# Substitutions in a nanobody against a helix-turn-helix regulator

The starting design was a 121-residue nanobody modelled against a helix-turn-helix transcriptional regulator from the Terrabacteria group.

Target sequence: MHYGQVIKAKRQAQSLSSQKLADILGINRSALCLYETGKRNVSKNHAKIMENYINGRYDIAIRDMLLSNLRKKYEHLTGRKGLEFWE

Starting nanobody: QVQLVESGGGLVQAGGSLRLSCAASGRISSDAIMGWFRQAPGKEREFVAVVILLIDRTDYAHSVKGRFTISRDNAKNTVYLQMNSLKPEDTAVYYCAVINYGGGGGFKTYWGQGTQVTVSS

The predicted pose of the binder on its target:
């Protein structure tokens, strides 16, 4: 399996857009897209970030961020507080 | 950008039912929240119902629980509001809303133009 294919498959399984994953990892969206398609070799600096992502180093932070963002969106949209999404 | 078009409003007798539809055009992220709001004359816009797409979870204003049901059709980017046991106090303009990821760490809320629901006694 191509390295970029593994990244894209995991991102899609986590329901993340390419822009959202790029924001989380602190890399440019266009670079992430090129890495995922294999059109660009992953830079040495970005290779560590990608390996950490694949290995699950960001998984808890990603889940916490997604739940926090859902709570913020819910509160912003509804004006209501205190919705617990997961235990 | 996202555009929202509501339909299904109208005039109905108290105790009756209506089904509202909201068709979204454009890209809706998987972590979006879609919902319904309403505004009666002289009142502020108020929350009615939401669906949280990522976890498929719904929530309702207390005044409509048990009478209204929000649902969605993912294939069509469409959300529905089934309104049963309608009361005159449900009379309002009903707005569809989507809160989506706006990039740059912010969120953006999109609103439809609204559909009138009038419940006669």
């Amino acid at each position: 399996m191509h390295y970029g294919q593994v990244i894209k498959a995991k991102r899609q399984a986590q329901s993340l857009s390419s822009q959202k994953l790029a924001d989380i990892l602190g890399i440019n969206r266009s670079a992430l897209c090129l890495y995922e398609t294999g059109k660009r070799n992953v830079s040495k600096n970005h290779a560590k970030i990608m390996e950490n992502y694949i290995n699950g180093r960001y998984d808890i932070a990603i889940r916490d961020m997604l739940l926090s963002n859902l709570r913020k969106k819910y509160e912003h949209l509804t004006g209501r507080k205190g919705l617990e999404f997961w235990e | 950008q996202v555009q929202l078009v509501e339909s299904g409003g109208g005039l109905v007798q108290a105790g009756g039912s209506l089904r509202l539809s909201c068709a979204a055009s454009g890209r809706i992220s998987s972590d979006a929240i879609m919902g319904w709001f309403r505004q009666a004359p002289g009142k502020e816009r108020e929350f009615v119902a939401v669906v949280i797409l990522l976890i498929d979870r719904t929530d309702y204003a207390h005044s409509v629980k048990g009478r209204f049901t929000i649902s969605r059709d993912n294939a069509k980017n469409t959300v529905y509001l089934q309104m049963n046991s309608l009361k005159p106090e449900d009379t309002a303009v009903y707005y569809c809303a989507v809160i989506n990821y706006g990039g740059g760490g912010g969120f953006k809320t999109y609103w439809g133009q609204g559909t009138q629901v009038t419940v006669s006694s």

The nanobody sat on a largely helical surface. Its I33, in CDR1, lay against target L70, K73, Y74 and L77, while I99 and F107 in CDR3 covered the stretch from target K72 to L77. Framework residues F37 and F47 and several aliphatic CDR2 residues extended this nonpolar patch. Binder D31 and D59 formed salt bridges with target K73 and R80, respectively.

All structures and binding changes here were computed, not measured. Numbering is sequential along each chain rather than by an antibody scheme. Each candidate was made from, and compared with, the parent sequence, meaning the best design up to that point.

## D31→E + I99→L + F107→N

Binder D31 held target K73 through a salt bridge and a backbone hydrogen bond, I99 touched K73, H76 and L77, and F107 rested on K72 and K73. The candidate bearing these substitutions was predicted to underperform the parent sequence and was dropped. It could not be placed reliably. Losing the aromatic ring may have mattered, although even the conservative exchanges alter reach or branching.

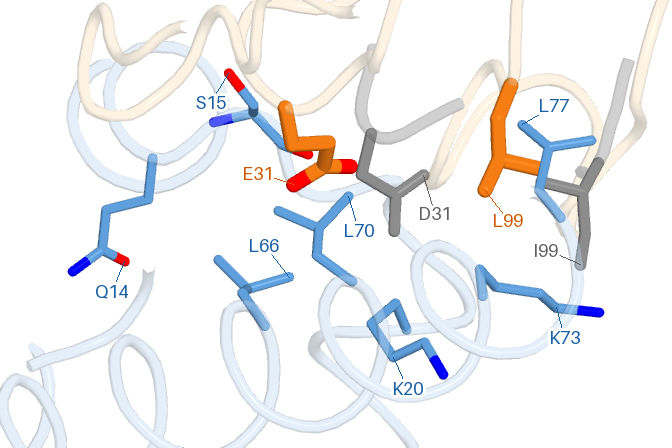
Binder D31→E and I99→L near target K20, L70, K73 and L77, with old side chains gray, new ones orange and target residues blue. These views use one predicted model apiece and draw its polar contacts as dashes; the text counts only contacts that most of the models share.

## L54→G + I99→A + T109→S

Binder L54 leaned on target L70, I99 met K73, H76 and L77, and T109 grazed H76 and L77. When all three were shortened, the modelled complex was weaker, and the parent sequence stayed. The binding geometry was uncertain, but removing so much hydrocarbon probably reduced nonpolar burial.

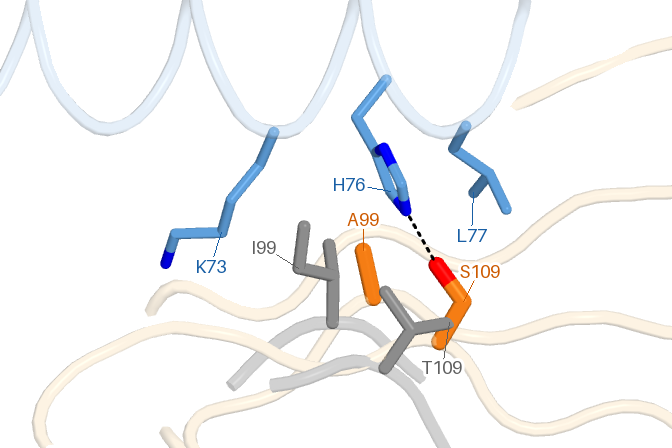
Binder I99→A and T109→S beside target K73, H76 and L77.

## S30→M + I55→Y + D59→S

Binder S30 hydrogen-bonded to the backbone of target S15, I55 touched W86, and D59 engaged Y74 and R80. The prediction for this combination was worse, so it was discarded. No dependable pose emerged. Serine cannot keep the R80 salt bridge, a plausible cost that could not be separated from the other substitutions.

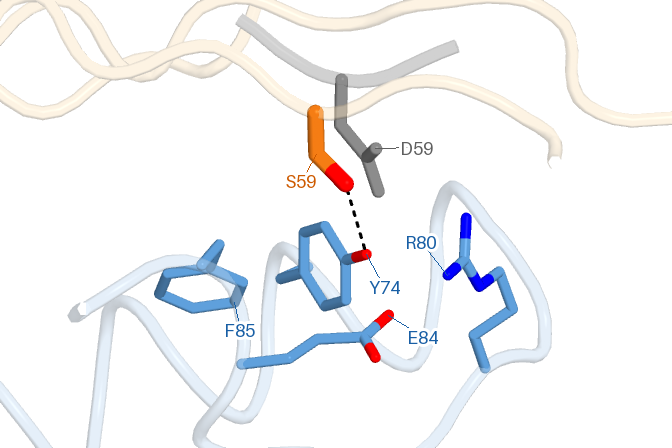
Binder D59→S with target Y74, R80, E84 and F85.

## I33→L + T109→K

Binder I33 nestled among target L70, K73, Y74 and L77, while T109 only brushed H76 and L77. With these substitutions, predicted binding fell below that of the parent sequence, which was retained. The new contacts were unresolved. Leucine's different branching may have fitted poorly, or lysine may have been unwelcome near an already basic helix.

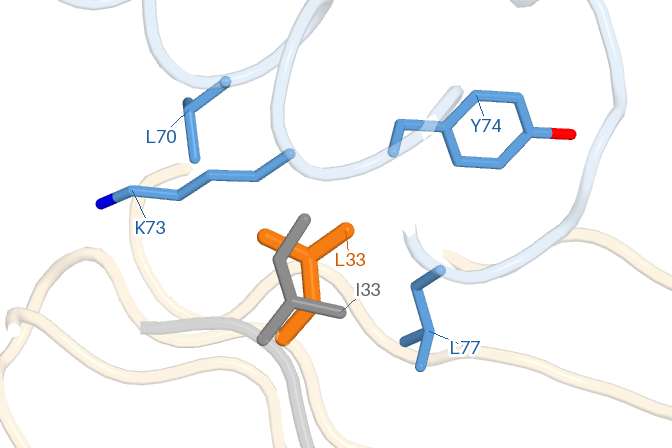
Binder I33→L among target L70, K73, Y74 and L77.

## G103→A

Binder G103, in the glycine run of CDR3, had no persistent contact with the target. Introducing alanine left predicted binding about steady, and it was not adopted. A103 found no lasting partner either, suggesting room for a methyl group but nothing for it to grip.

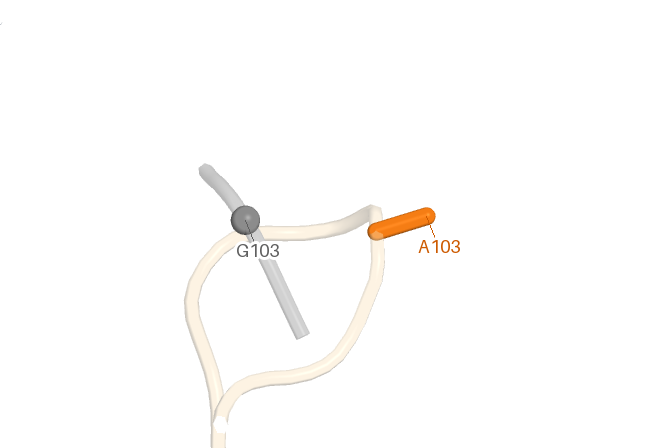
Binder G103→A, with the old binder laid onto the new pose and no target residue close enough to draw.

## S29→D

Binder S29 in CDR1 made no consistent contact with the target. The candidate bearing S29→D outperformed the parent sequence in the prediction and replaced it.

D29 had no regular partner either, although the backbone of binder G104 gained a hydrogen bond to target D23. The local contacts did not explain the improvement; longer-range attraction to the target's lysines is one possibility.

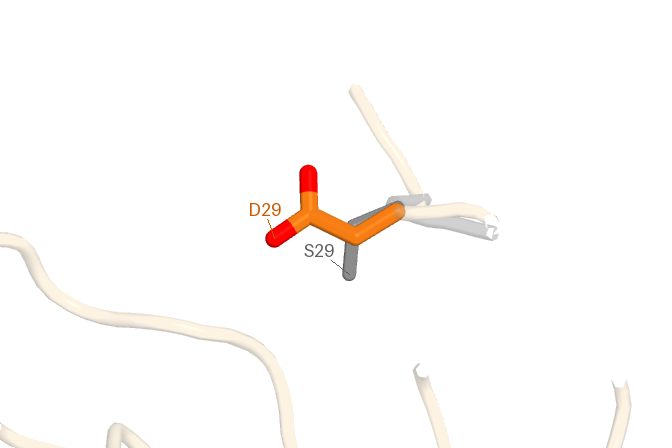
Binder S29→D, with no target residue near enough to be shown.

## D31→W + N100→E

Binder D31 now formed salt bridges with target K20 and K73, while N100 in CDR3 had no stable contact. With both replaced, the computed complex was weaker, and the pair was set aside. Its placement was uncertain, but the lost salt bridges were a likely cost.

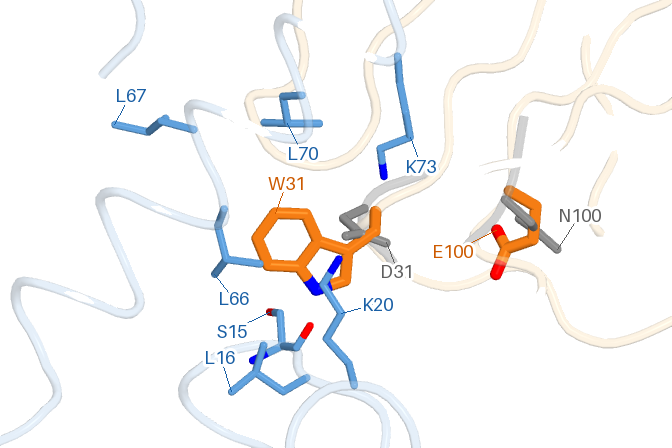
Binder D31→W and N100→E laid onto the earlier design's pose, near target S15, K20, L66, L70 and K73.

## D31→W

This candidate changed only binder D31, the partner of target K20 and K73. The predicted verdict was far worse, and the parent sequence stood. No trustworthy pose resulted. In this background, tryptophan apparently could not make up for removing an acid from beside those lysines.

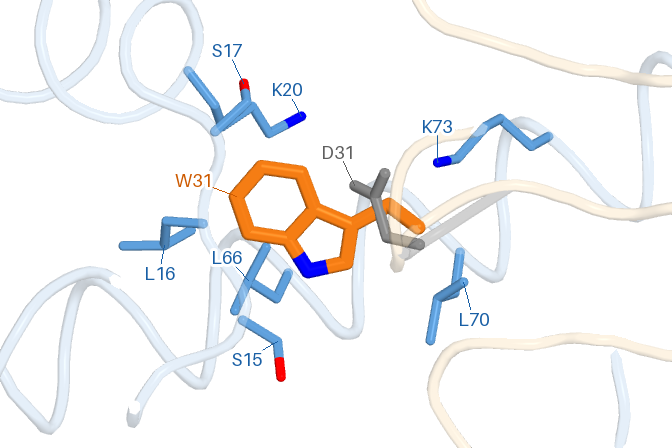
Binder D31→W laid onto the earlier design's pose, beside target S15, K20, L66, L70 and K73.

## L54→N + F107→Q

Binder L54 lay against target L70, and F107 against N69 and K73. With amides at both positions, predicted binding dropped sharply, and neither was kept. The pose was unsettled. Polar side chains probably made poor substitutes over leucine and the hydrocarbon stem of lysine, though either change could have dominated.

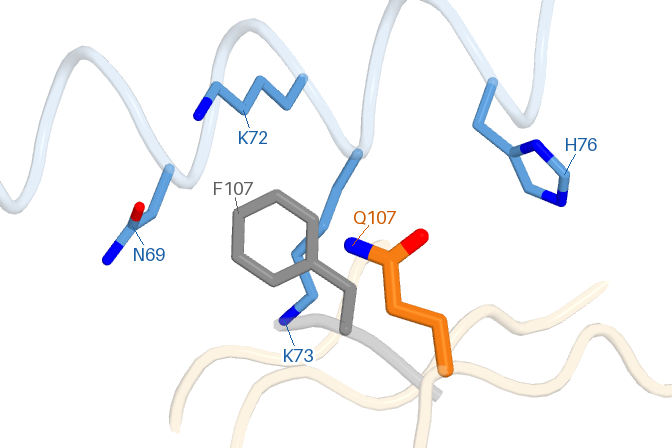
Binder F107→Q near target N69, K72, K73 and H76.

## N100→E

Binder N100 had no sustained contact with the target. Introducing glutamate alone gave looser predicted binding, so the parent sequence remained. E100 merely skimmed target K73, without a salt bridge. Binder L54 gained contact with target L66, but V50 lost T78 and G104 lost its bond to D23, suggesting an unfavorable shift elsewhere in the interface.

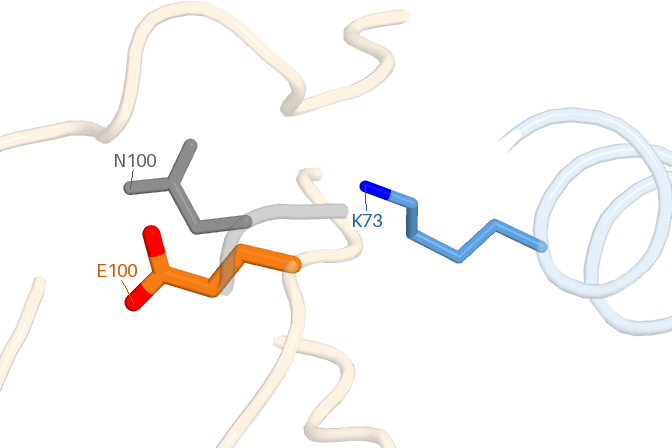
Binder N100→E beside target K73.

## I33→M

Binder I33 occupied the space between target L70, K73, Y74 and L77. The methionine candidate was predicted to underperform the parent sequence by a wide margin and was rejected. Its contacts could not be assigned. Because methionine is also nonpolar, this single substitution suggested that isoleucine's compact, branched shape mattered.

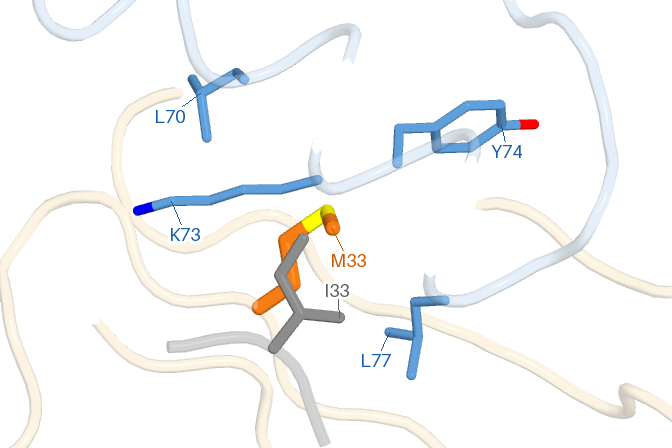
Binder I33→M among target L70, K73, Y74 and L77.

## I33→E + L54→I + G105→A

Binder I33 and L54 shared target L70, with I33 also reaching K73, Y74 and L77, while G105 grazed D23. Once these substitutions were introduced, the modelled complex was much weaker, and none was retained. No clear arrangement emerged. Burying a charge at position 33 was a likely penalty, though it was not tested alone.

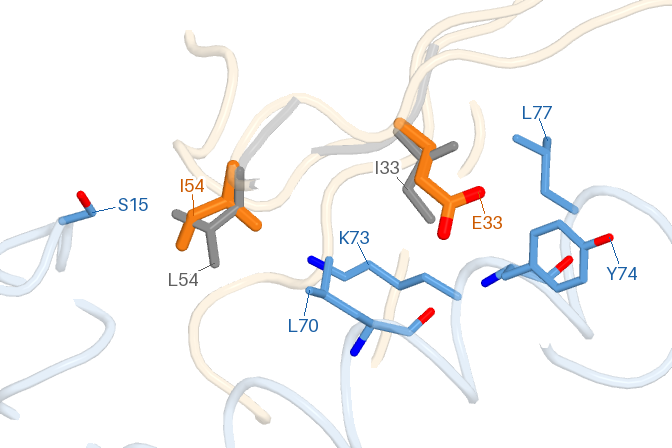
Binder I33→E and L54→I laid onto the earlier design's pose, near target S15, L70, K73, Y74 and L77.

## L54→M + D59→M + G104→Y

Binder L54 touched target L70, D59 bonded to Y74 and R80, and the G104 backbone bonded to D23. The computed call was worse, leaving the parent sequence in place.

M54 still met target L70, M59 lay against Y74, E84 and F85, and Y104 only brushed D23. Binder R57 gained a hydrogen bond to the target E84 backbone. The new contacts apparently did not repay the polar interactions that were lost.

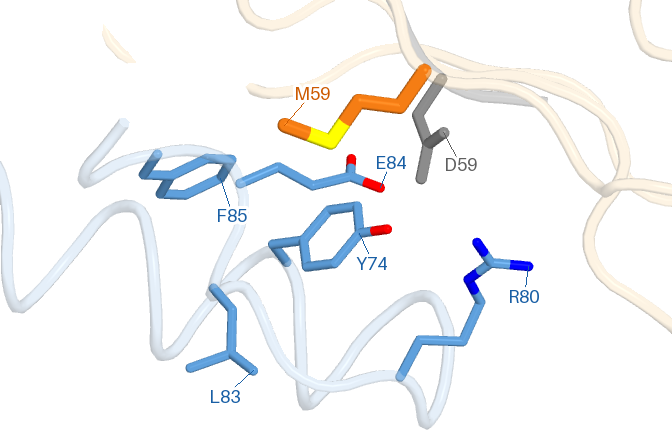
Binder D59→M with target Y74, R80, E84 and F85.

## Y101→D + G103→A

In CDR3, binder Y101 rested on target Q19, K20 and D23 and hydrogen-bonded to D23, which G103 lightly touched. With this pair, predicted binding rose, and the candidate became the parent sequence.

D101 formed salt bridges with target K20 and K73 and a hydrogen bond to N69, while binder G104 lost its bond to D23. A103 had no lasting contact. Since G103→A alone had earlier made little difference, the aspartate's charge pairing probably drove the gain.

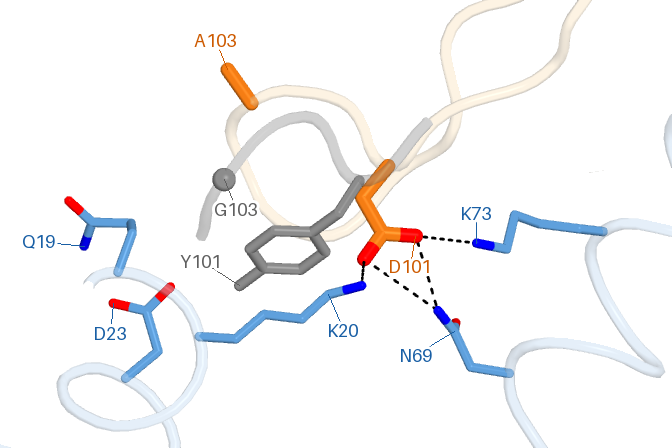
Binder Y101→D and G103→A near target Q19, K20, D23, N69 and K73.

## D31→W + A32→G + N100→E

Binder D31 still bridged target K20 and K73, while A32 and N100 just reached K73. Introducing the three substitutions gave tighter predicted binding, and all were carried forward.

W31 settled against target S15, L66, L67 and L70, hydrogen-bonded to the Q14 and S15 backbones, and kept the backbone bond to K73. G32 and E100 only grazed K73. Binder D29 gained a salt bridge to target K20 and I33 regained L70, while S30, L54 and F107 lost contacts with S15, L70 and H76, respectively.

D31→W and N100→E had been unfavorable earlier, both separately and together. Perhaps D101 now satisfied the lysines and freed position 31 for a large ring, or G32 let the loop accommodate it. No candidate separated these explanations, but the value of a substitution evidently depended on its background.

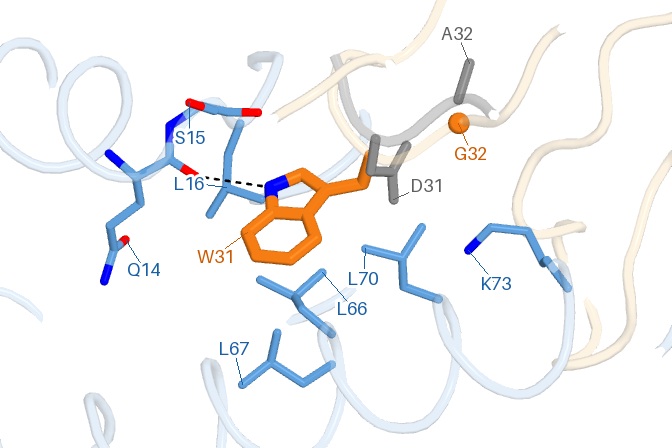
Binder D31→W and A32→G with target Q14, S15, L66, L67, L70 and K73.

## G32→F

Binder G32 had only a glancing contact with target K73. The phenylalanine candidate fell short of the parent sequence in the prediction and was dropped. F32 scarcely reached target L70 and K73. Binder W31 traded target Q14 and L67 for L16 and M65, S30 recovered its bond to S15, and D29 lost its packing against K20. The added bulk seemed to shift CDR1 while burying little itself.

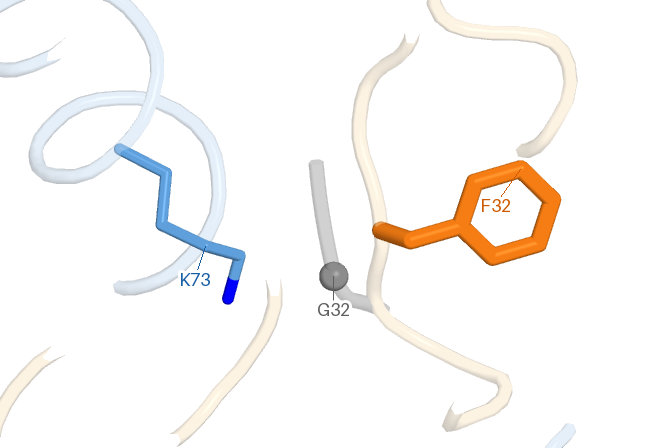
Binder G32→F beside target K73.

## W31→K + I33→A + I99→A

Binder W31, I33 and I99 together covered target leucines 66, 67, 70 and 77 and their neighbors. With all three replaced, the predicted complex was far weaker, and the parent sequence was kept.

K31 retained only target L66 and the backbone bond to K73, A33 hardly reached K73 and L77, and A99 held only L77. Binder D29 and D101 also lost their salt bridges to target K20. Gains elsewhere, including binder L54 on target L70, presumably could not offset a hollowed-out nonpolar core.

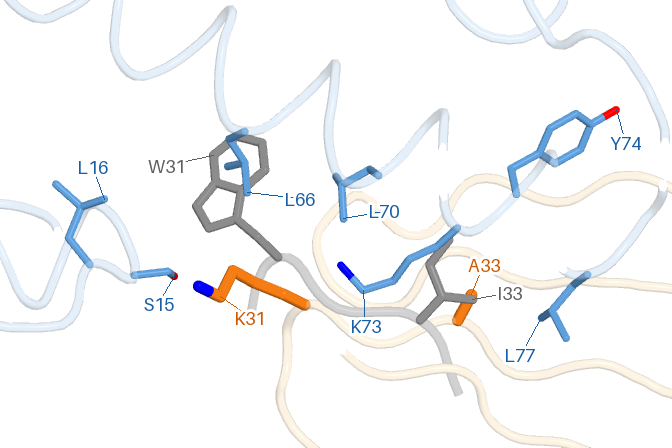
Binder W31→K and I33→A near target S15, L66, L70, K73, Y74 and L77.

## I33→P + R57→G

Binder I33 contacted target L70, K73, Y74 and L77, while R57 in CDR2 bonded to the E84 backbone and lay on F85. The prediction came out far worse, and the pair was discarded.

P33 kept only target K73 and Y74, and G57 had no stable partner. Some contacts appeared elsewhere, but binder D29 lost target K20 and W31 lost its bond to Q14. Proline may have distorted CDR1 while glycine removed a CDR2 anchor.

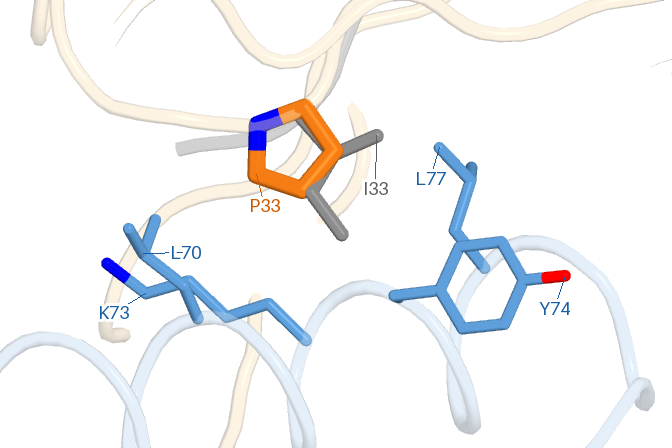
Binder I33→P, with the old binder laid onto the new pose, among target L70, K73, Y74 and L77.

## The resulting design and the target's preferences

The best design carried S29→D + D31→W + A32→G + N100→E + Y101→D + G103→A. It was predicted to bind far better than the starting nanobody, with moderate confidence in the modelled interface.

Final nanobody: QVQLVESGGGLVQAGGSLRLSCAASGRIDSWGIMGWFRQAPGKEREFVAVVILLIDRTDYAHSVKGRFTISRDNAKNTVYLQMNSLKPEDTAVYYCAVIEDGAGGGFKTYWGQGTQVTVSS

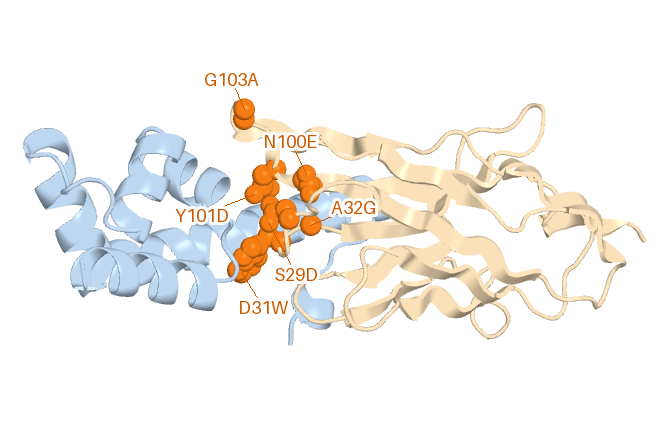
The whole final complex, with the target pale blue, the binder pale orange and side chains that differ from the start as orange spheres.

The predictions favored a closely fitted nonpolar core over the target helix from L66 to L77. Binder I33 was central, supported by I99, F107, V50, I52 and framework F37 and F47. Tryptophan at 31 extended that core, but appeared in an improved design only alongside G32, E100 and D101.

Around the core, the predictions favored acids facing the target's basic residues: binder D29 at K20, D101 at K20 and K73, and D59 at R80, with a hydrogen bond to Y74. Binder R57, Y60 and H62 added hydrogen bonds around target R80 and E84.

They disfavored every candidate that replaced binder I33, as well as bulk at position 32 and combinations that shrank the core, made it polar or removed D59. Giving up the acid at 31 was also unfavorable until D101 had paired with the same lysines.